User: Which surface of ATP phosphoribosyltransferase from Serpula lacrymans var. lacrymans does this 91-residue minibinder cover?

Target: MAEDNCSLASDPESRFKLIFLTPKSSTQDILQYLLKKFPRELGSISPQKHSAFITSGMDQYTPGPEANPTIGAPGVEERVDENKVEMVVNGGVEVLRRAVNELKLVHPYEEVGYEVYRLECTS

Starting binder: RLPLWEARVEREGDGVTVYVELRPADGVISLEKIEHIAAILAIRIGGDPDRLRDVKVRHRDASPERLEEIRELLRSSIRSTLAELEEEARR

Folding the sequences together gives this model.
């Protein structure tokens, strides 16, 4: 009896969407670093091979009262032009953890805005 | 908000000079972080390691000795990464 089991976190077949924000000037630096470090694991495998999808946008936030902003002031809304980069991560959660760690290390901000979504298996 | 580091590459002829500004207090930055900054810069620069003419590092409060230590680490790591990239390109 065959089980159709899309096992989750430990499955080396698990795939994720990694989405992160970056200053526009850092976009290609970070992207090229990650692609060099994970040449087979980052990007879509089928039916197309895409390195990443990049969207220009505006990050809107208000620094909190405990923040120590270098620019602006606590409680004052800020808008910063940034890029949003979307990449598929193949190879399971271990690859994802390594990729997120590398992203944090090369990113110019101390705190990196990112999100991860697990991609559903639709076999 | 400001990035923890910024870098500018200045090209003159066949060579480049890199300028790095660091913001962490007293120039406290891990070797691992220095190596990652260097890797990004090497990828941006590309080519022969001998094109890297100089690395200049600034920080508001770090001692001159700390800045020179960081400078040498960056220069060495950028050159090493450039050599690796060049070797990969030959394969």
């Amino acid at each position: 009896m065959a089980e159709d089991n899309c096992s989750l976190a430990s499955d080396p077949e698990s795939r994720f969407k990694l989405i992160f924000l970056t200053p526009k000037s850092s976009t290609q630096d970070i992207l090229q670093y990650l692609l060099k470090k994970f040449p087979r694991e980052l990007g879509s495998i089928s039916p197309q091979k895409h390195s990443a999808f990049i969207t220009s946008g505006m990050d809107q936030y208000t620094p909190g009262p405990e923040a120590n902003p270098t620019i602006g002031a606590p409680g004052v809304e800020e808008r910063v032009d940034e890029n949003k980069v979307e990449m598929v991560v193949n190879g399971g959660v271990e690859v994802l953890r390594r990729a997120v760690n590398e992203l944090k290390l090369v990113h110019p901000y101390e705190e990196v805005g990112y999100e991860v979504y697990r991609l559903e298996c639709t076999s | 908000r400001l990035p923890l580091w910024e870098a500018r590459v200045e090209r003159e002829g066949d060579g480049v000079t890199v300028y790095v500004e660091l913001r962490p207090a007293d120039g406290v930055i891990s070797l691992e972080k220095i190596e990652h900054i260097a890797a990004i810069l090497a990828i941006r620069i590309g080519g022969d390691p001998d094109r890297l003419r100089d690395v200049k590092v600034r920080h508001r409060d770090a001692s001159p000795e700390r800045l020179e230590e960081i400078r040498e680490l960056l220069r060495s790591s950028i050159r090493s990464t450039l050599a690796e990239l060049e070797e990969e390109a030959r394969r």

Advisor: It covers a helical patch and the neighboring loops. The binder's first helix lies across target D29, Y33, L105 and V106, and its second reaches target K36. Its N-terminal loop follows target P108 to E110. All structures and binding changes here come from computational assessment of predicted interfaces, with nothing measured.

User: With that as the baseline, what does L4V+R44H do?

Advisor: It is predicted to destabilize the complex greatly. In the baseline, binder L4 rests against target Y109 and E110 and shares a backbone hydrogen bond with P108, while binder R44, in the first helix, forms a salt bridge with target D29. The edited binder cannot be placed reliably, and either edit could be responsible.

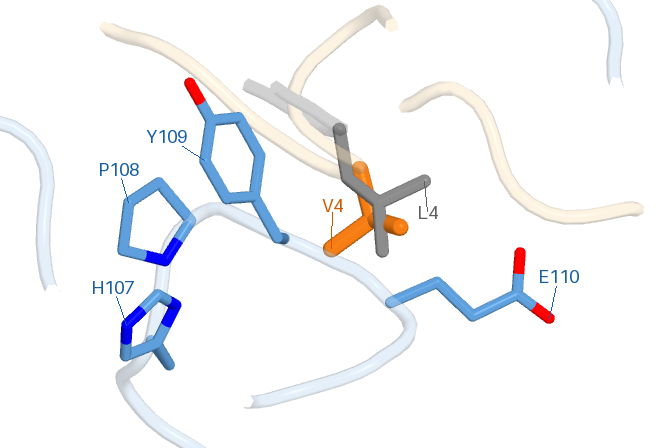
L4V near target P108, Y109 and E110, with the old side chain gray, the new one orange and target residues blue. Dashes in these pictures mark polar contacts in a single prediction; the discussion ignores those that don't recur across predictions.

User: What about K33Q+I40E, in the first helix?

Advisor: It comes out far behind in the prediction. Binder K33 hydrogen-bonds to the target backbone at L105 and H107, and binder I40 touches target D29 and V106. Glutamate beside D29 could be repelled, but there is no dependable model of the new complex to check that against.

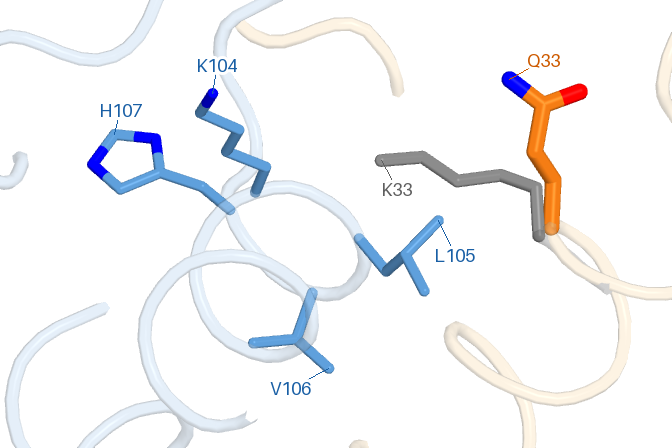
K33Q near target L105 and H107, with the variant laid onto the baseline's pose.

User: And R1V+K33H?

Advisor: This design underperforms badly in silico. Binder R1 normally leans on target Y109, and both it and binder K33 give way to shorter side chains with less positive charge. The resulting placement is too uncertain for contacts to explain the loss.

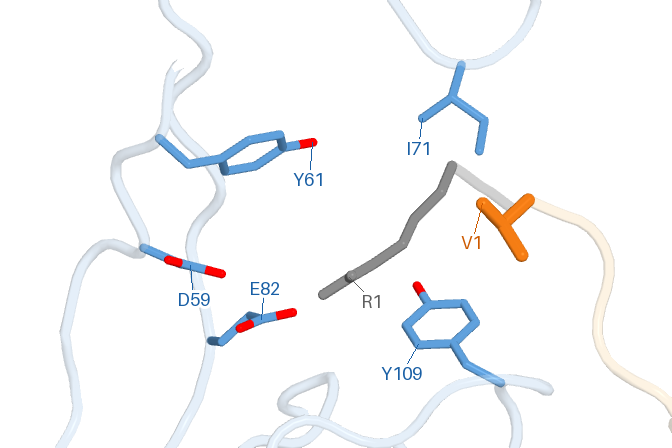
R1V with target D59, Y61, E82 and Y109.

User: How does E32R+E88R fare?

Advisor: It comes out behind in the prediction. Binder E32 sits against target L105, and binder E88, in the second helix, pairs with target K36. Arginine facing that lysine would plausibly turn attraction into repulsion, though no trustworthy arrangement emerges.

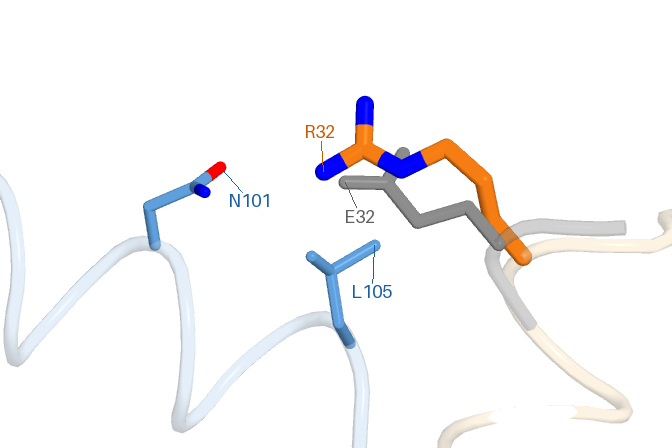
E32R beside target N101 and L105.

User: What happens with E32D+R44G?

Advisor: The pair is predicted to destabilize the complex. Binder position 32 loses its contact with target L105, position 44 loses its salt bridge to target D29, and neither replacement touches the target consistently. Shorter reach may be the cost at either site.

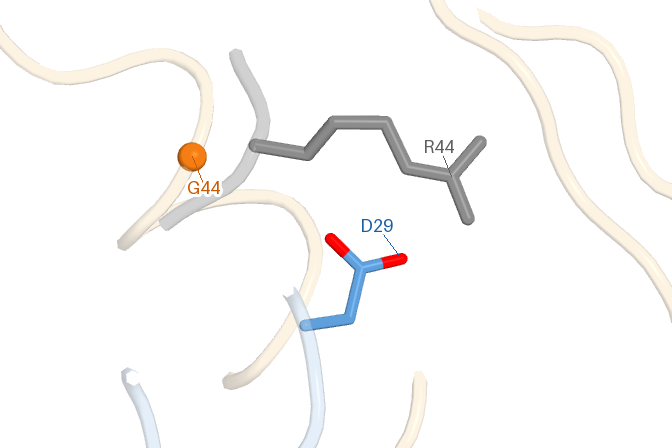
R44G opposite target D29.

User: What does P3Q+I43M do?

Advisor: It outperforms the baseline in silico. Binder Q3 keeps proline's contacts with target P108 and Y109. In the first helix, M43 retains target Q32 and Y33 and also reaches K36. Binder L2 now touches target E110 and forms a backbone hydrogen bond with it. A more flexible loop or methionine's longer reach could explain the gain. Both edits enter the baseline.

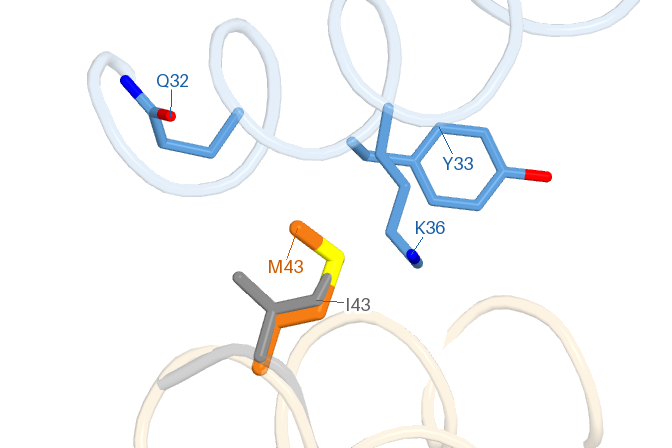
I43M with target Q32, Y33 and K36.

User: From there, how about R1K+R44H?

Advisor: It underperforms in silico. Binder R1 has a salt bridge to target D59 in this baseline. K1 keeps it, adds one to target E82 and gains backbone hydrogen bonds with T70 and I71. Meanwhile, binder H44 replaces the salt bridge to target D29 with a hydrogen bond. The contacts leave the cause unsettled, but adding interactions evidently does not guarantee a better prediction.

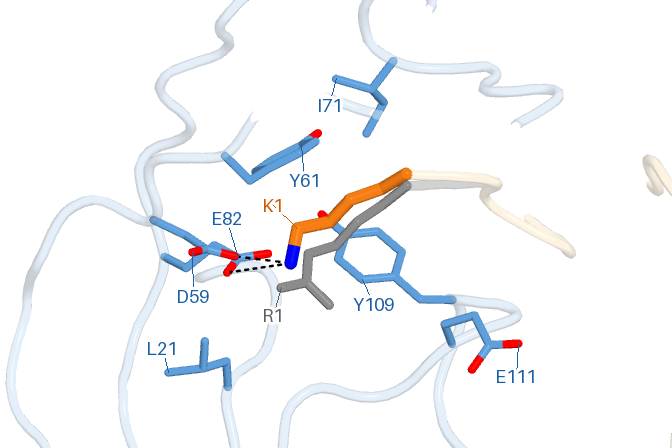
R1K with target D59, Y61, I71, E82 and Y109.

User: And Q3P+L4P?

Advisor: That design falls far behind in the prediction, with no reliable placement. P3 was compatible with the starting interface, so suspicion falls mainly on P4. Proline restricts the backbone and lacks an amide hydrogen, which could disrupt the pairing of binder L4 with target P108.

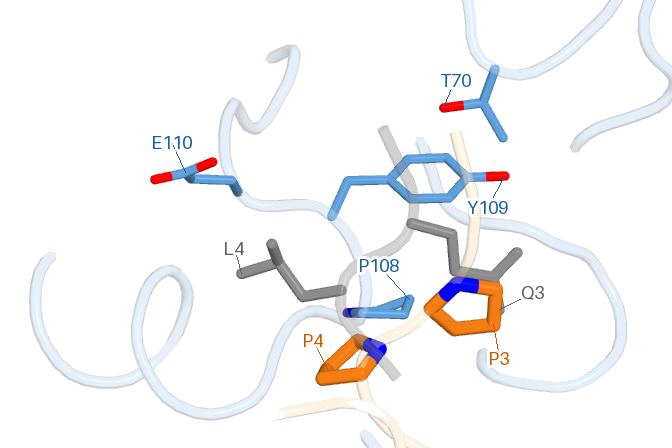
Q3P+L4P beside target P108, Y109 and E110.

User: What comes of K33H+R44K?

Advisor: It comes out about level in the prediction, so the baseline stays. Binder K44 preserves the salt bridge to target D29. Binder H33 still touches target L105 but gives up lysine's hydrogen bonds to the target backbone, suggesting that those are dispensable in this setting.

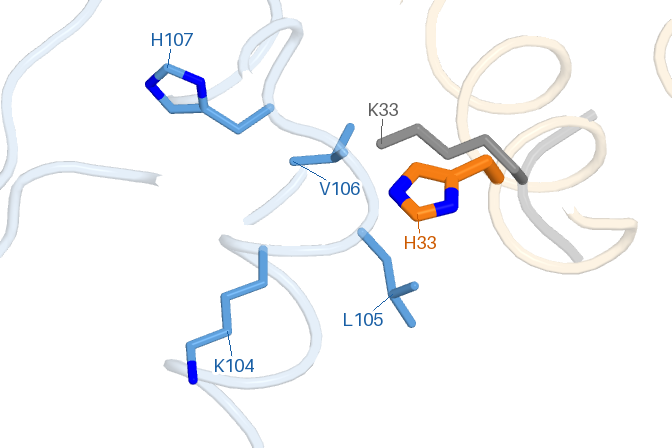
K33H with target K104, L105, V106 and H107.

User: How does H36Y+R44Y compare?

Advisor: It is predicted to destabilize the complex severely. Binder H36, in the first helix, hydrogen-bonds to target Y33 and E102 and nestles against L105 and V106. Tyrosine may fit poorly there, while binder Y44 removes the charge facing target D29. The new geometry is too uncertain to confirm either idea.

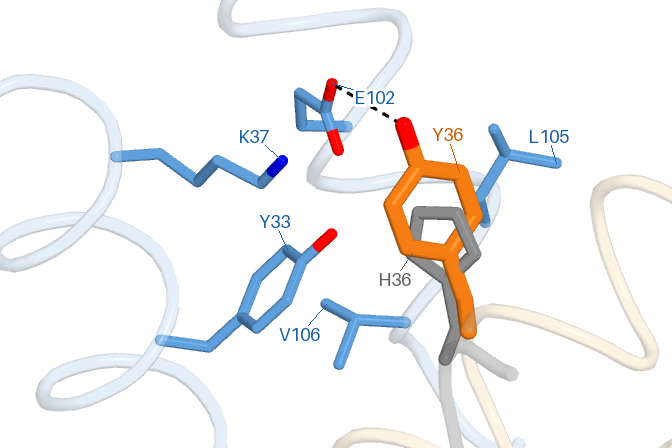
H36Y among target Y33, E102, L105 and V106.

User: What about W5F+I40M?

Advisor: This design comes out ahead in the prediction. In the binder's first strand, F5 keeps tryptophan's contact with target P108 and adds H107. Binder M40 retains target D29, Y33 and V106 and extends to I30. A better nonpolar fit at either position may outweigh the accompanying losses: binder H36 lets go of target V106 and its hydrogen bond to Y33, and binder A39 leaves Y33. Both edits carry forward.

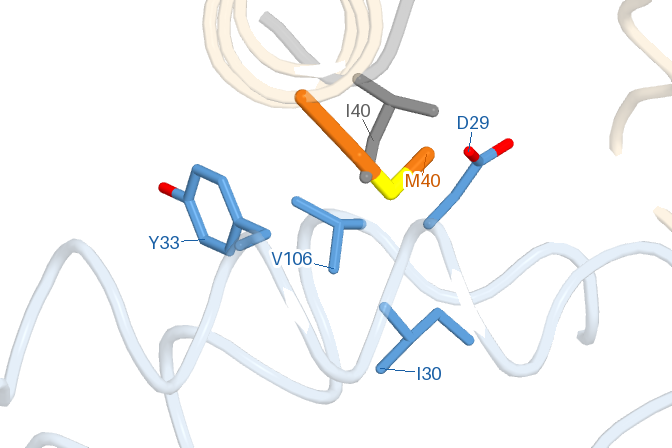
I40M with target D29, I30, Y33 and V106.

User: What does R1L+R44A do to that baseline?

Advisor: It performs about the same in silico and is not kept. Binder L1 trades the salt bridge to target D59 for contacts with Y61 and I71 and further backbone hydrogen bonding. Binder A44 only grazes target D29 and Q32, and binder Q3 loses packing against target T70 and P108. Either the salt bridges at positions 1 and 44 matter little here, or leucine compensates.

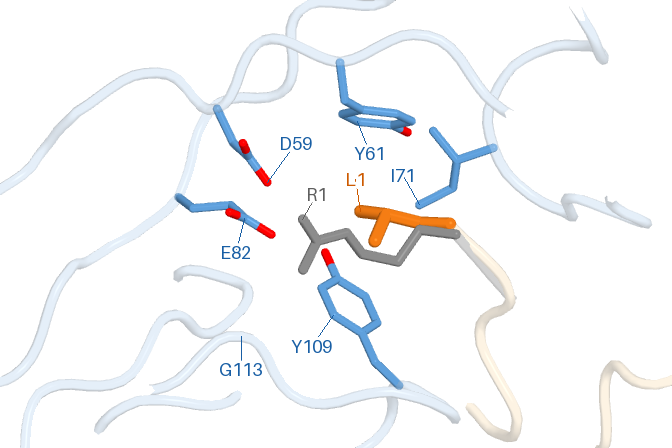
R1L with target D59, Y61, I71 and Y109.

User: And K33R+L85K?

Advisor: It underperforms heavily in silico. Binder K33 hydrogen-bonds to the backbone of target K104, L105 and H107, whereas R33 pairs with target E110 instead. In the second helix, binder L85 just brushes target K36, and K85 finds no lasting partner. Binder E88 also loses its bridge to K36, and binder R1 its backbone bond to target T70. Keeping the charge at position 33 does not ensure the same geometry.

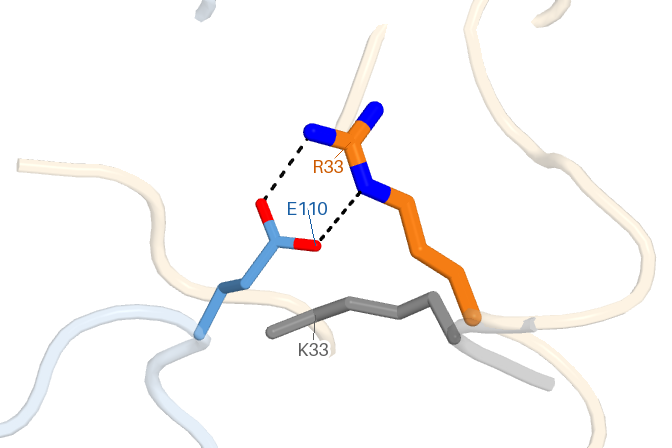
K33R and target E110, with the old binder laid onto the new pose.

User: How does R23E+K33M turn out?

Advisor: The prediction puts it far behind, without a credible bound arrangement. Binder R23, in a loop, only skims target T70. Methionine at binder position 33 resembles lysine in shape, but its side chain cannot donate hydrogen bonds to the target backbone. That may contribute, as may the charge reversal at position 23.

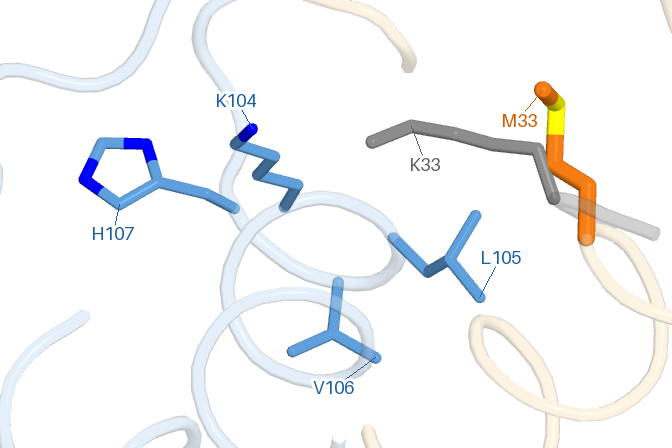
K33M beside target K104, L105 and H107.

User: What happens with Q3L+H36F?

Advisor: It is predicted to destabilize the complex strongly. Binder L3 keeps the backbone hydrogen bond to target T70 and the contacts with P108 and Y109, while shifting its packing from T70 to I71. Binder F36 adds target E102 and V106 to histidine's contact with L105. These contacts do not readily explain the drop, although covering acidic E102 with a nonpolar ring could be costly.

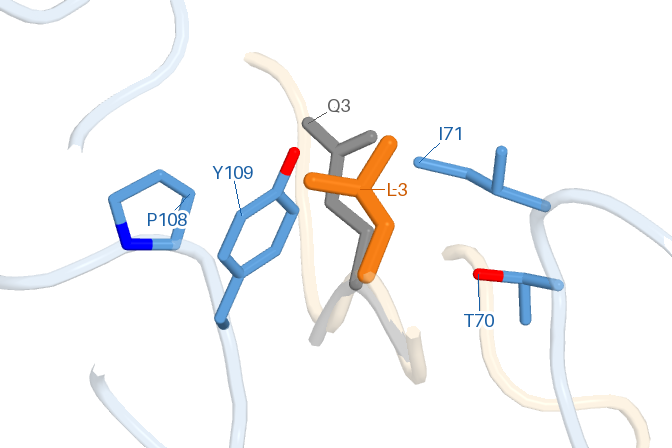
Q3L with target T70, I71, P108 and Y109.

User: How about K33I+M40I?

Advisor: This design lands far behind in the prediction, and its position on the target is unresolved. Binder I33 cannot supply lysine's side-chain hydrogen bonds, and I40 may give up methionine's reach to target I30. Earlier baselines accommodated I40, making K33I the likelier cause.

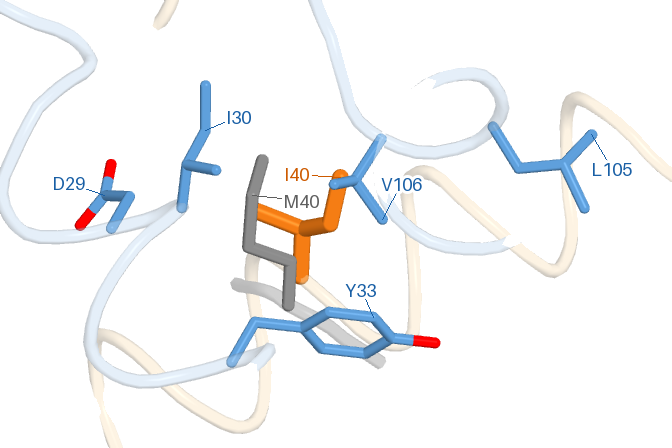
M40I near target D29, I30, Y33 and V106, with the variant laid onto the baseline's pose.

User: What does R1S+M43F do?

Advisor: Predicted stability is roughly unchanged, and the baseline stands. Binder S1 still touches target Y109 and exchanges the links to D59 and T70 for a hydrogen bond to the E111 backbone. Binder F43 covers target Y33 and K36 as methionine does, suggesting room for a ring, although binder E88 loses its salt bridge.

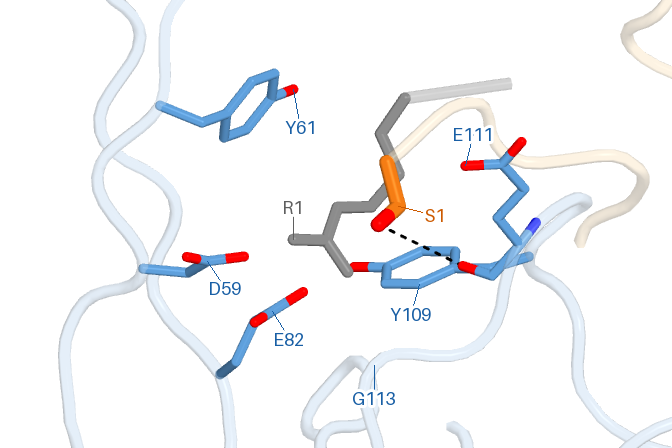
R1S with target D59, Y109 and E111.

User: And H36R+M43L?

Advisor: The pair is predicted to stabilize the complex. Binder R36 keeps histidine's contact with target L105 and adds a salt bridge to E102, despite the nearby positive charge of target K37. Binder L43 retains target Y33 and K36 and adds Q32, while binder A39 returns to Y33. Charge pairing, improved packing or both may account for the gain, and both edits are kept.

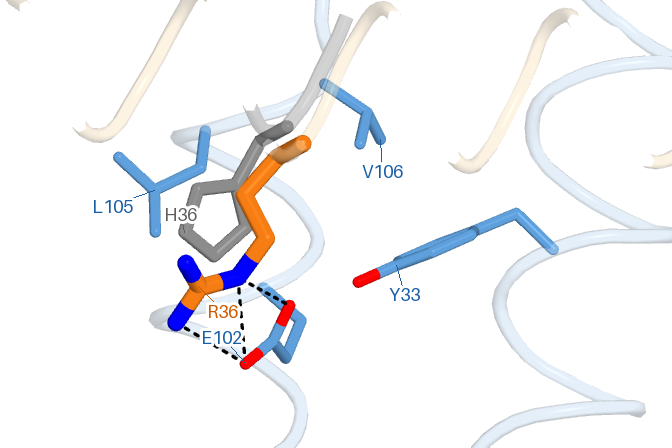
H36R among target Y33, E102, L105 and V106.

User: Which design is best overall?

Advisor: The one carrying P3Q+W5F+H36R+I40M+I43L, which comes out far ahead of the start in the prediction and has a confidently modelled interface.

Final binder: RLQLFEARVEREGDGVTVYVELRPADGVISLEKIERIAAMLALRIGGDPDRLRDVKVRHRDASPERLEEIRELLRSSIRSTLAELEEEARR

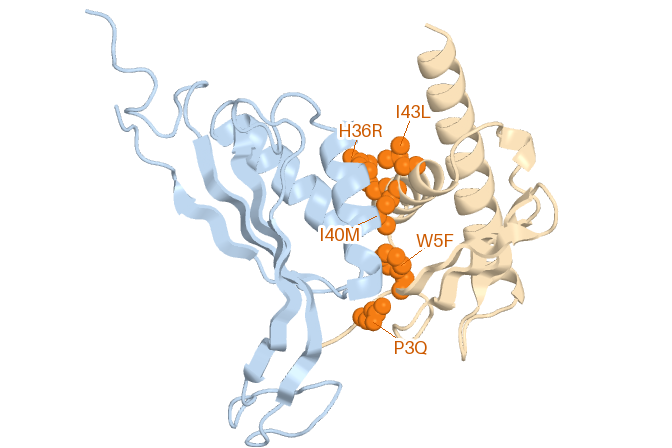
The final complex, with the target pale blue, the binder pale orange and side chains that differ from the start as orange spheres.

User: What does this target want from a binder?

Advisor: The predictions favor a first helix that lays nonpolar side chains around target Y33: methionine at binder position 40, reaching target I30 and V106, and leucine at 43, where methionine and phenylalanine also appear acceptable. Beside these, they favor arginine at binder position 36 facing target E102, and lysine at 33 donating hydrogen bonds to the target backbone around L105.

Along target H107 to E110, the favored arrangement has binder L2 and L4 pairing through their backbones, with Q3 and F5 lying against the target loop. Binder R1, R44 and E88 add salt bridges, though each bridge is absent from some design that holds level.

The predictions argue against proline or valine at binder position 4, phenylalanine or tyrosine at 36, an acid at 40 and a positive charge at 88. Replacing binder K33 is risky, with only histidine tolerated, and only in one pairing. Since every design combines edits, these preferences for individual positions remain inferences.